# Side-chain swaps in a minibinder for a Brevundimonas MmcQ/YjbR protein

The target was a MmcQ/YjbR family DNA-binding protein from Brevundimonas.

Target sequence: MTIEDVERYCLSLKAAVAERPFGPSLLVFKVGGKIFALLNEAEANVSFKASDIANELLREQGRARRAPYLPRGGWLNVEHLDAWHQDELNELIHWSYQRVTASLTRQARKDLGL

Starting binder: MDKKLKKILDKVKKEFPDVNIDLIYYPEPSIVVLWLGPDDFFMIKSKKNKKGDYDPDLLKKAKKLTKEYLKNQ

Predicted starting complex, target first:
């Protein structure tokens, strides 16, 4: 995958928005005001929330590392985006999005059409 | 955690005693991560000057975000 592919997929998710609050290289994806992915465009890496199982497997395999700045909550960072199959990485990002949307109130989800 | 960030954290905790709150500063790229409850967070743009003082609006931003978090739970 490319950084453009990651951005396109994140923005294809319903009610997803992108912001650059910390400078030009870090693209922050939010739903309902909560971050579900961070794309470092300069270093070509992406951070997202992952399940305990995905954390254990991907880190043991050397395919992911703990996300920068996010030592809690099961956040992973993947580098070498070009080595990732699009369907696999999109599924991981989608899980993060689903987990974050599930943490919104029922009213917030309704207001966003979720 | 440095003493100045601890003082800010203590003020936020005092206003919101029923939620687990933590603050972690990262000098690159000059952010403070506000942790709320078990695993929710917000990132706040904030630098630390040569005297070790955080941006003067950090406390106000942390309180606002904590209030919004609790409203949306």
């Amino acid at each position: 995958m490319t950084i453009e592919d990651v951005e396109r997929y994140c923005l294809s998710l319903k009610a997803a928005v992108a912001e650059r609050p910390f400078g030009p290289s870090l693209l922050v994806f939010k739903v309902g005001g909560k971050i579900f992915a961070l794309l470092n465009e300069a270093e070509a890496n992406v951070s997202f929330k992952a399940s305990d199982i995905a954390n254990e497997l991907l880190r043991e395999q050397g395919r992911a590392r703990r996300a920068p700045y996010l030592p809690r909550g099961g956040w992973l960072n993947v580098e070498h985006l070009d080595a990732w199959h699009q369907d696999e990485l999109n599924e991981l990002i989608h899980w993060s999005y689903q987990r974050v949307t599930a943490s919104l109130t029922r009213q917030a989800r309704k207001d966003l059409g979720l | 955690m440095d003493k100045k960030l601890k003082k800010i954290l203590d003020k936020v905790k005092k206003e919101f005693p029923d939620v687990n709150i933590d603050l972690i500063y990262y000098p690159e790229p000059s952010i403070v991560v506000l942790w709320l409850g078990p695993d929710d967070f917000f990132m706040i743009k904030s630098k630390k000057n040569k005297k070790g003082d955080y941006d003067p609006d950090l406390l106000k931003k942390a309180k606002k975000l904590t209030k919004e978090y609790l409203k949306n739970q």

Every structure here, and every gain or loss in binding, was estimated by computation rather than measured.

## The binder's third strand and its neighbors

The first variant combined D39N and D40N. Binder loop residue D39 had formed a salt bridge with target K49 and rested against G73, while D40, on strand 3, had paired with target K34. With these swaps, the target was predicted to find the binder a far looser partner. No reliable pose emerged. Amides keep the shape of aspartate without its charge, so lost attraction to the lysines was the likely cause. The starting design remained the incumbent, the best so far.

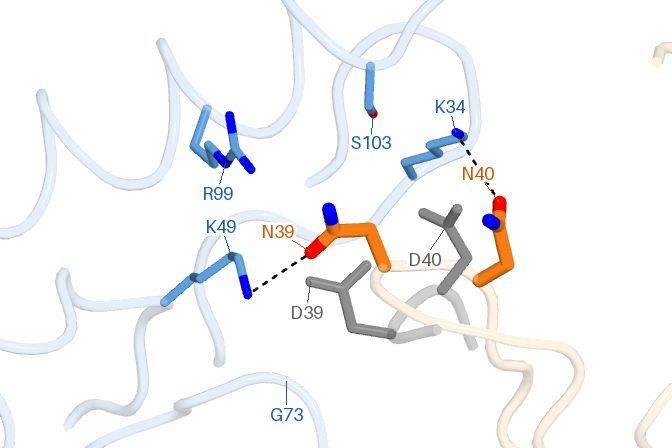
D39N and D40N near target K34, K49, G73 and R99, with old side chains in gray, new ones in orange and target residues in blue. The close-ups each come from a single predicted structure, whose polar contacts are dashed; the text follows the consensus of the predictions, so the two can differ.

F41W enlarged a strand 3 side chain that had packed against target I35, L70 and W75. Modeling suggested that the binder lost affinity. The tryptophan kept those partners and reached target L38, but binder I31 and K45 came away from target F22, and binder M43 from target I35. The larger ring probably nudged its neighbors out of place, and the swap was dropped.

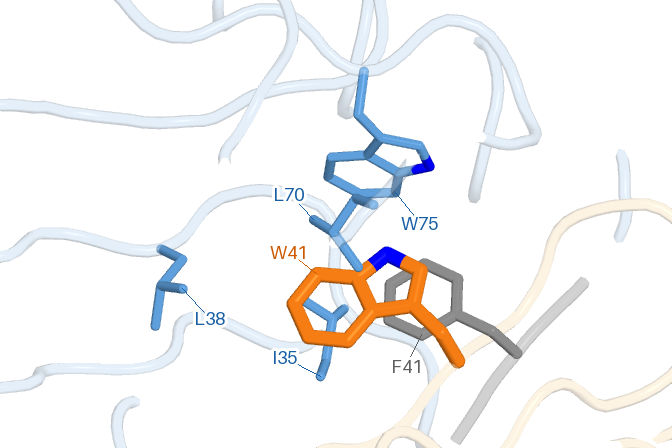
F41W among target I35, L38, L70 and W75.

Next came Y26R with F41M. On binder strand 1, Y26 had leaned on target Y69, while F41 had occupied the patch formed by target I35, L70 and W75. Here the pair raised predicted binding, and the variant became the incumbent. Both new residues kept the old partners. Binder I24 gained target Y69 and P71, and binder P27 also reached Y69, while binder P29 and I31 left that ring and M43 left target L70. Flexible side chains may have let the strands settle more comfortably, though neither swap could be credited alone.

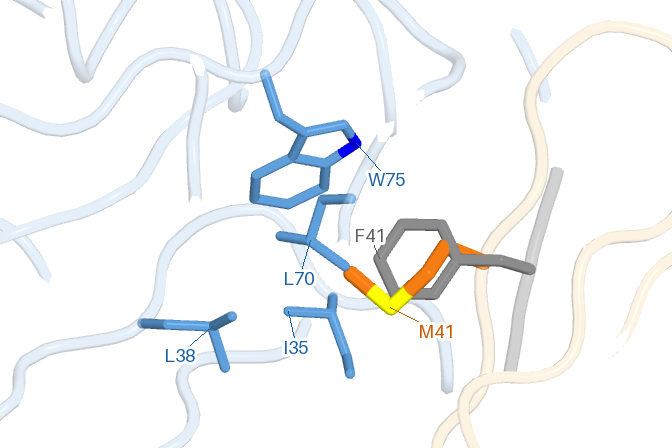
F41M beside target I35, L38, L70 and W75.

## The binder's first two strands and loops

Y25W and P29F were made together. Binder Y25, on strand 1, had only grazed target Y69, and loop residue P29 had sat against target F22 and L26. This variant was expected to bind much worse and was discarded. Its position on the target was uncertain. Added bulk, or the loss of a proline that shaped the loop, could have been responsible.

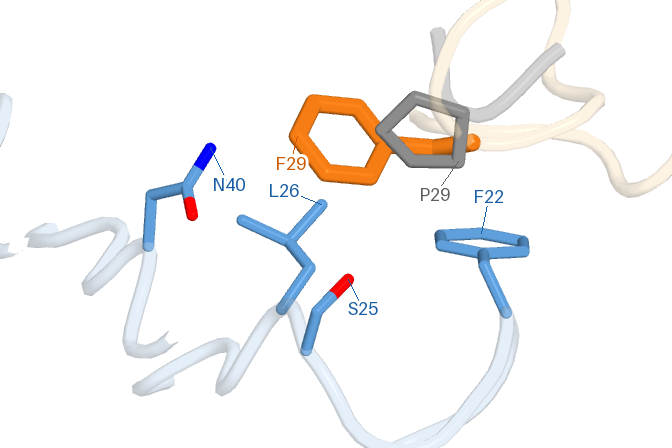
P29F near target F22, S25, L26 and N40.

D39T changed one loop residue. In the incumbent, binder D39 had salt bridges to target K49 and R99, a backbone hydrogen bond to K49 and contact with G73. The prediction was that the target would find this a much looser partner, so D39 stayed. There was no dependable pose to inspect, but a short, neutral threonine cannot replace a carboxylate between basic side chains. This single swap pointed to the importance of that charge.

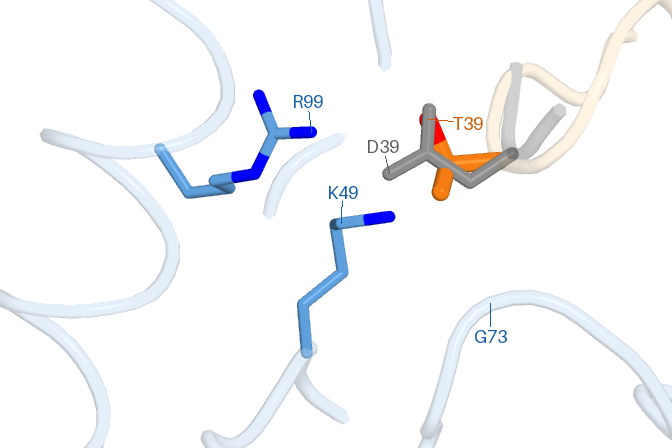
D39T beside target K49, G73 and R99.

D39Q was paired with N72Q. Binder D39 had bridged target K49 and R99, whereas N72, on helix 2, had scarcely reached target T105. Modeling suggested that affinity fell, and the incumbent stood. Binder Q39 hydrogen-bonded to target R99, Q72 remained marginal, and binder G37 gained a backbone hydrogen bond to target R72. Glutamine's reach may have preserved some of the polar attachment without making up for the salt bridges.

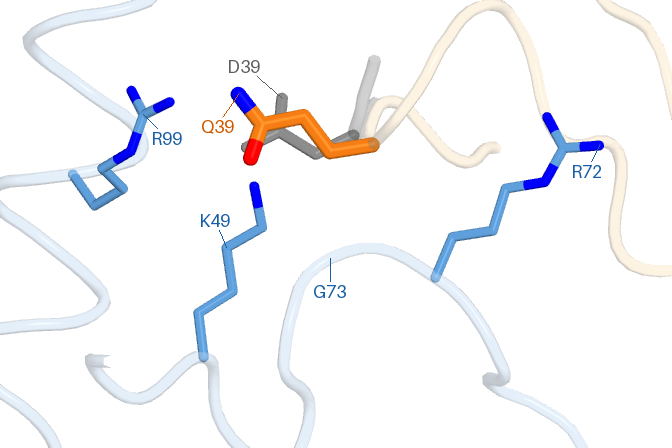
D39Q with target K49, R72, G73 and R99.

R26L replaced the strand 1 arginine that had lain against target Y69. Here the swap sharply lowered computed binding and was not kept. Leucine still touched Y69, but binder I24 and P27 no longer did. A long cationic side chain can lie along an aromatic ring and attract its face, and the shorter, neutral leucine apparently held this region together less well.

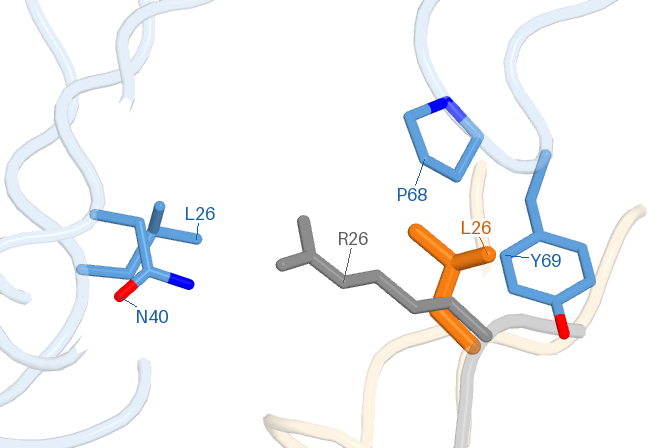
Binder swap R26L near target L26, N40, P68 and Y69.

The next variant carried I24V and P29I. On strand 1, binder I24 had contacted target Y69 and P71, and binder P29 had met target F22 and L26. The binder was predicted to bind far worse with these swaps, which were set aside. The model could not place it with confidence. Valine might have underfilled its site, or isoleucine might have disturbed a turn suited to proline.

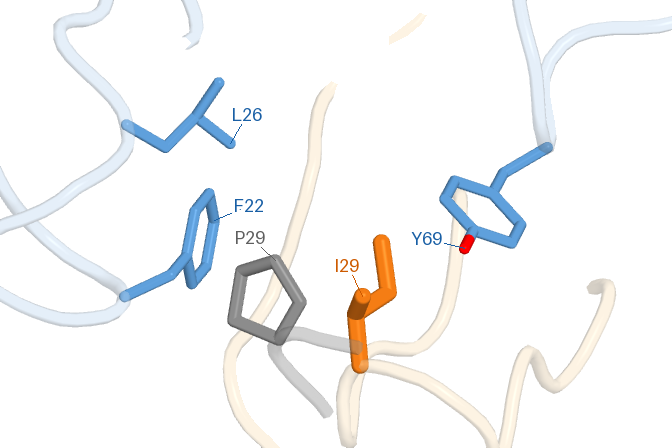
P29I near target F22, L26 and Y69.

I31R came with P38L. Binder I31, on strand 2, had packed against target F22, and loop residue P38 had just brushed target R72. The target was expected to find this variant a far looser partner, and the incumbent was retained. No trustworthy complex formed in the model. Placing a charge in a hydrophobic contact was one plausible cost, and loosening the loop at P38 was another.

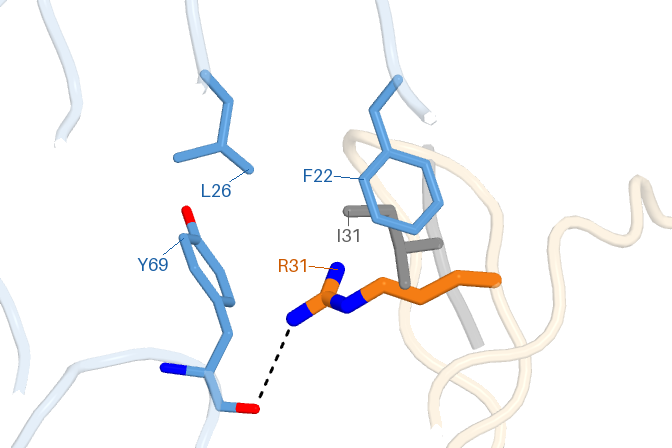
I31R near target F22, L26 and Y69.

R26H and P38D altered the binder arginine resting on target Y69 and the proline at the fringe of target R72. Modeling suggested a large loss of affinity, and neither was adopted. Histidine touched Y69 and hydrogen-bonded to its backbone, yet binder I24 and P27 lost that ring and binder P29 lost target L26. Binder D38 made no salt bridge with R72. The resemblance to R26L suggested that a new hydrogen bond could not offset weaker surrounding packing, although P38D may have contributed.

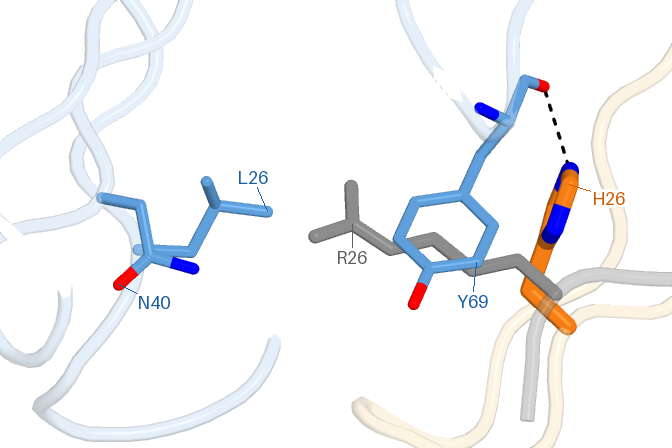
R26H beside target L26, N40 and Y69.

## Around target F22, Y69 and L70

M41K and K45R were tried together. Binder M41 had nestled against target I35, L70 and W75, and loop residue K45 had lain on target F22. Here the swaps greatly lowered predicted binding and were abandoned. The pose was unresolved. Burying a lysine charge among hydrophobic residues seemed the likelier problem, since K45R conserved both charge and flexibility, but the two were not separated.

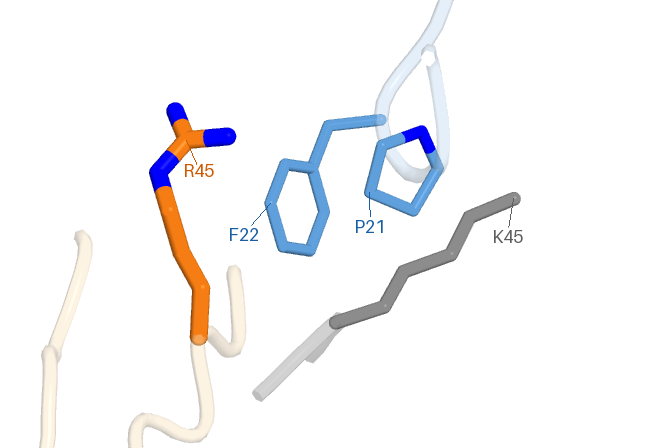
K45R near target P21 and F22, with the variant laid onto the earlier design's pose.

R26D with K45P replaced binder residues that had touched target Y69 and F22, respectively. This combination was computed to bind much worse, leaving the incumbent in place. Binder D26 still met Y69, and P45 touched target P21 as well as F22. Binder P29 and M43 gained Y69, but I24 and P27 lost it, and P29 left target L26. A short acid was probably a poor match for the aromatic face, and proline may also have strained its loop.

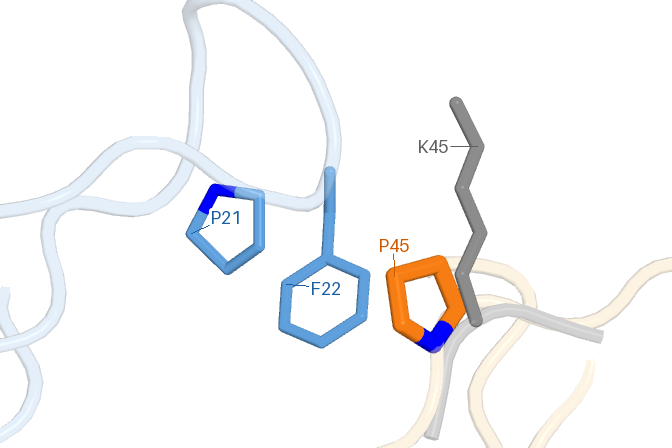
K45P beside target P21 and F22.

R26K and I31M followed. Binder R26 had packed against target Y69, and binder I31 against target F22. With both swaps, the target was predicted to find the binder a tighter partner, and this became the incumbent. Each new residue kept its predecessor's contact, and binder G37 gained a backbone hydrogen bond to target R72. Lysine preserved a long cationic chain, while unbranched methionine may have adapted better to F22. Their separate contributions were unknown.

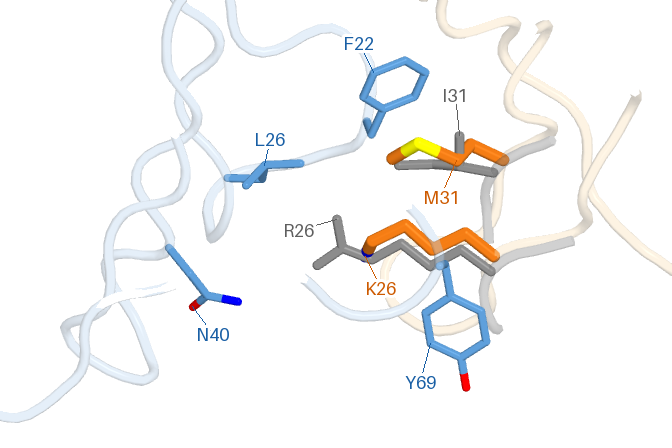
R26K and I31M with target F22, L26, N40 and Y69.

## Around target K49, P71 and R72

I24L was combined with D39R. Binder I24 had fitted against target Y69 and P71, and binder D39 had been held by target K49 and R99. Modeling suggested that the binder lost much of its affinity, and the variant was rejected. No convincing pose was found. Arginine would be expected to repel the basic residues that aspartate had attracted, which left the effect of I24L unclear.

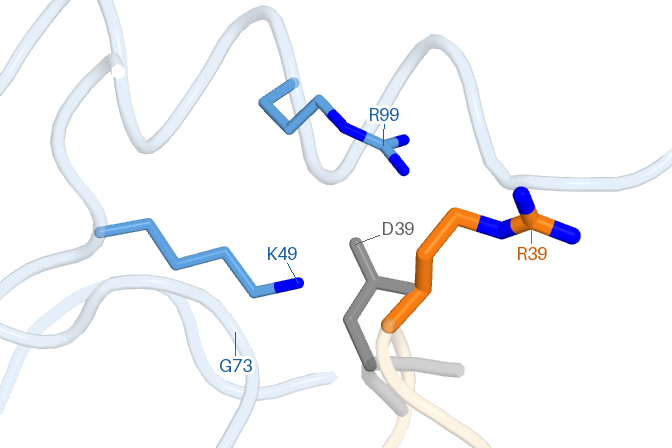
D39R near target K49, G73 and R99, with the variant laid onto the earlier design's pose.

F42S shrank a strand 3 residue that had made only glancing contact with target G33. Here the swap raised predicted binding and was carried into a new incumbent. The serine had no stable contact with the target, but binder N20 gained a backbone hydrogen bond to target R72. Local contacts did not explain the gain, though removing the ring may have let the binder settle differently.

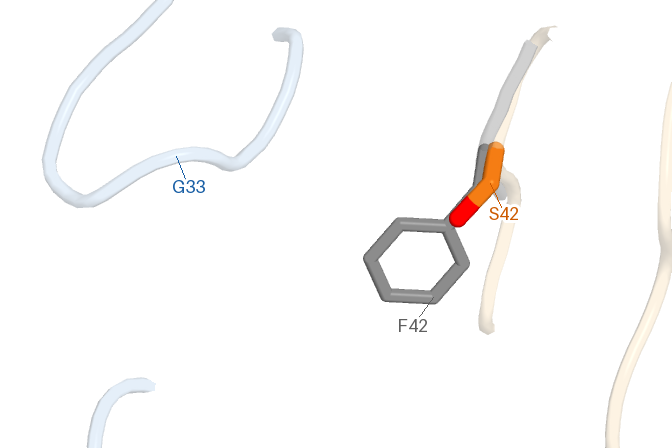
F42S near target G33.

K26D and M31V shortened the binder side chains lying on target Y69 and F22, respectively. The resulting binder was expected to bind far worse and was not taken forward. Both new residues still touched the same rings, so the contacts alone did not account for the drop. The result echoed the earlier variant with aspartate at 26, although the smaller valine may also have covered F22 less well.

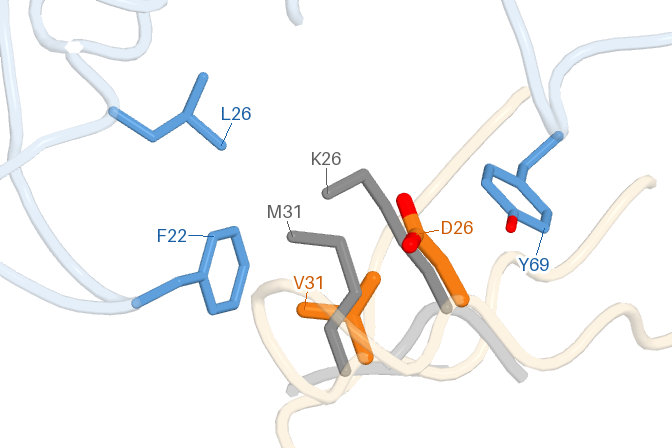
K26D and M31V with target F22, L26 and Y69.

I21F and D22E changed adjacent strand 1 residues, both of which had only skimmed target R72. The target was predicted to find this a much looser partner, and both swaps were dropped. The binder had no well-defined placement. Such faint original contacts offered little explanation, but the larger side chains might have disturbed the binder's own packing.

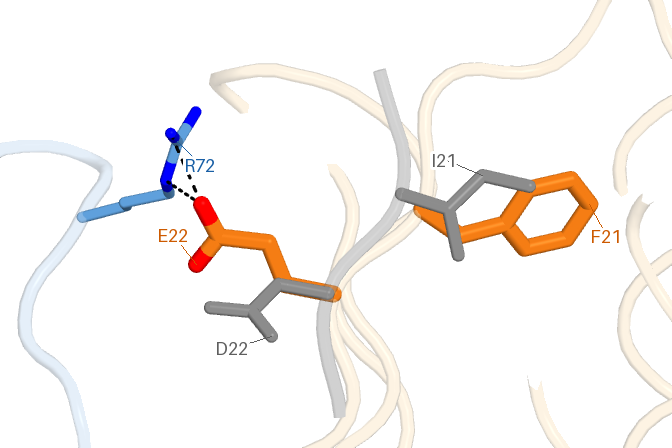
I21F and D22E near target R72.

G37M was made with M43A. In the binder, loop residue G37 had formed a backbone hydrogen bond to target R72, and M43, on strand 3, had contacted target F22, I35 and L38. Modeling suggested a steep loss of affinity, so the incumbent was kept. No credible pose resulted. Alanine would leave a hydrophobic gap, and methionine might not tolerate the backbone shape of glycine, so either swap could have been responsible.

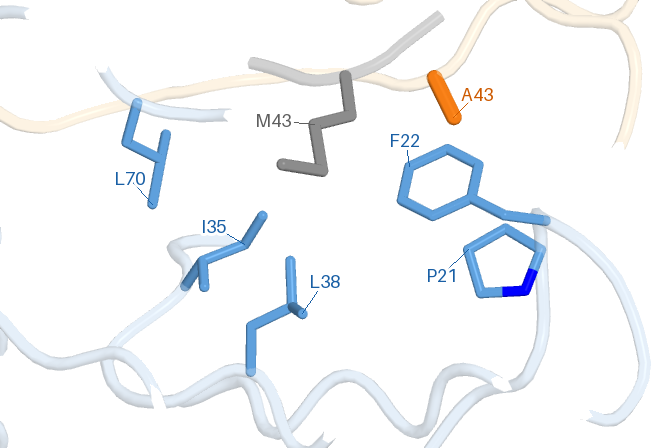
M43A near target P21, F22, I35, L38 and L70.

I24V, now alone, trimmed the strand 1 residue packed against target Y69 and P71. Here the swap sharply lowered modeled binding and was not retained. Valine kept both partners, binder W35 gained target W75, and binder D39 made a backbone hydrogen bond to target K49, but binder M41 lost target L70. Removing a single methyl group apparently loosened the fit enough to shift packing elsewhere.

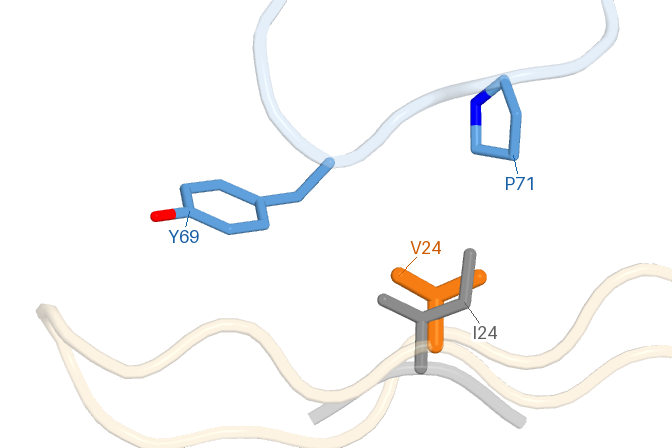
I24V beside target Y69 and P71.

## The interface as a whole

The best design was the incumbent established by F42S. It differed from the start by Y26K, I31M, F41M and F42S, was predicted to bind far better, and had a confidently modeled interface.

Final binder: MDKKLKKILDKVKKEFPDVNIDLIYKPEPSMVVLWLGPDDMSMIKSKKNKKGDYDPDLLKKAKKLTKEYLKNQ

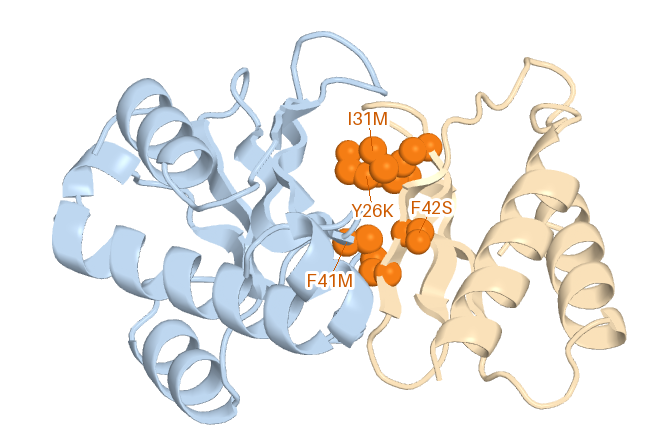
The whole final complex, with the target in pale blue, the binder in pale orange and side chains that differ from the start as orange spheres.

The predictions favored a closely fitted hydrophobic center. Binder M41 covered target I35, L70 and W75, binder M43 met target F22, I35 and L38, and binder M31 lay on target F22. Binder V33 and W35, never varied, covered the target's L70 to R72 loop. Flexible, nonpolar side chains suited positions 31, 41 and 43, although none of the methionines was shown to help on its own.

At target Y69, the predictions favored isoleucine at binder position 24 and a long cationic residue at 26. At the polar edge, they favored binder D39 facing target K49 and R99, and binder D40 facing target K34, with the evidence strongest for D39. Binder N20 and G37 hydrogen-bonded to target R72, and serine was preferred to phenylalanine at binder position 42.

The clearest binder changes to avoid were removing the charge at 39, shortening I24, putting leucine at 26 and enlarging 41 to tryptophan. On the weaker evidence of paired swaps, the predictions also favored keeping P29, G37, P38 and M43, avoiding an acid at 26, and leaving positions 31 and 41 uncharged.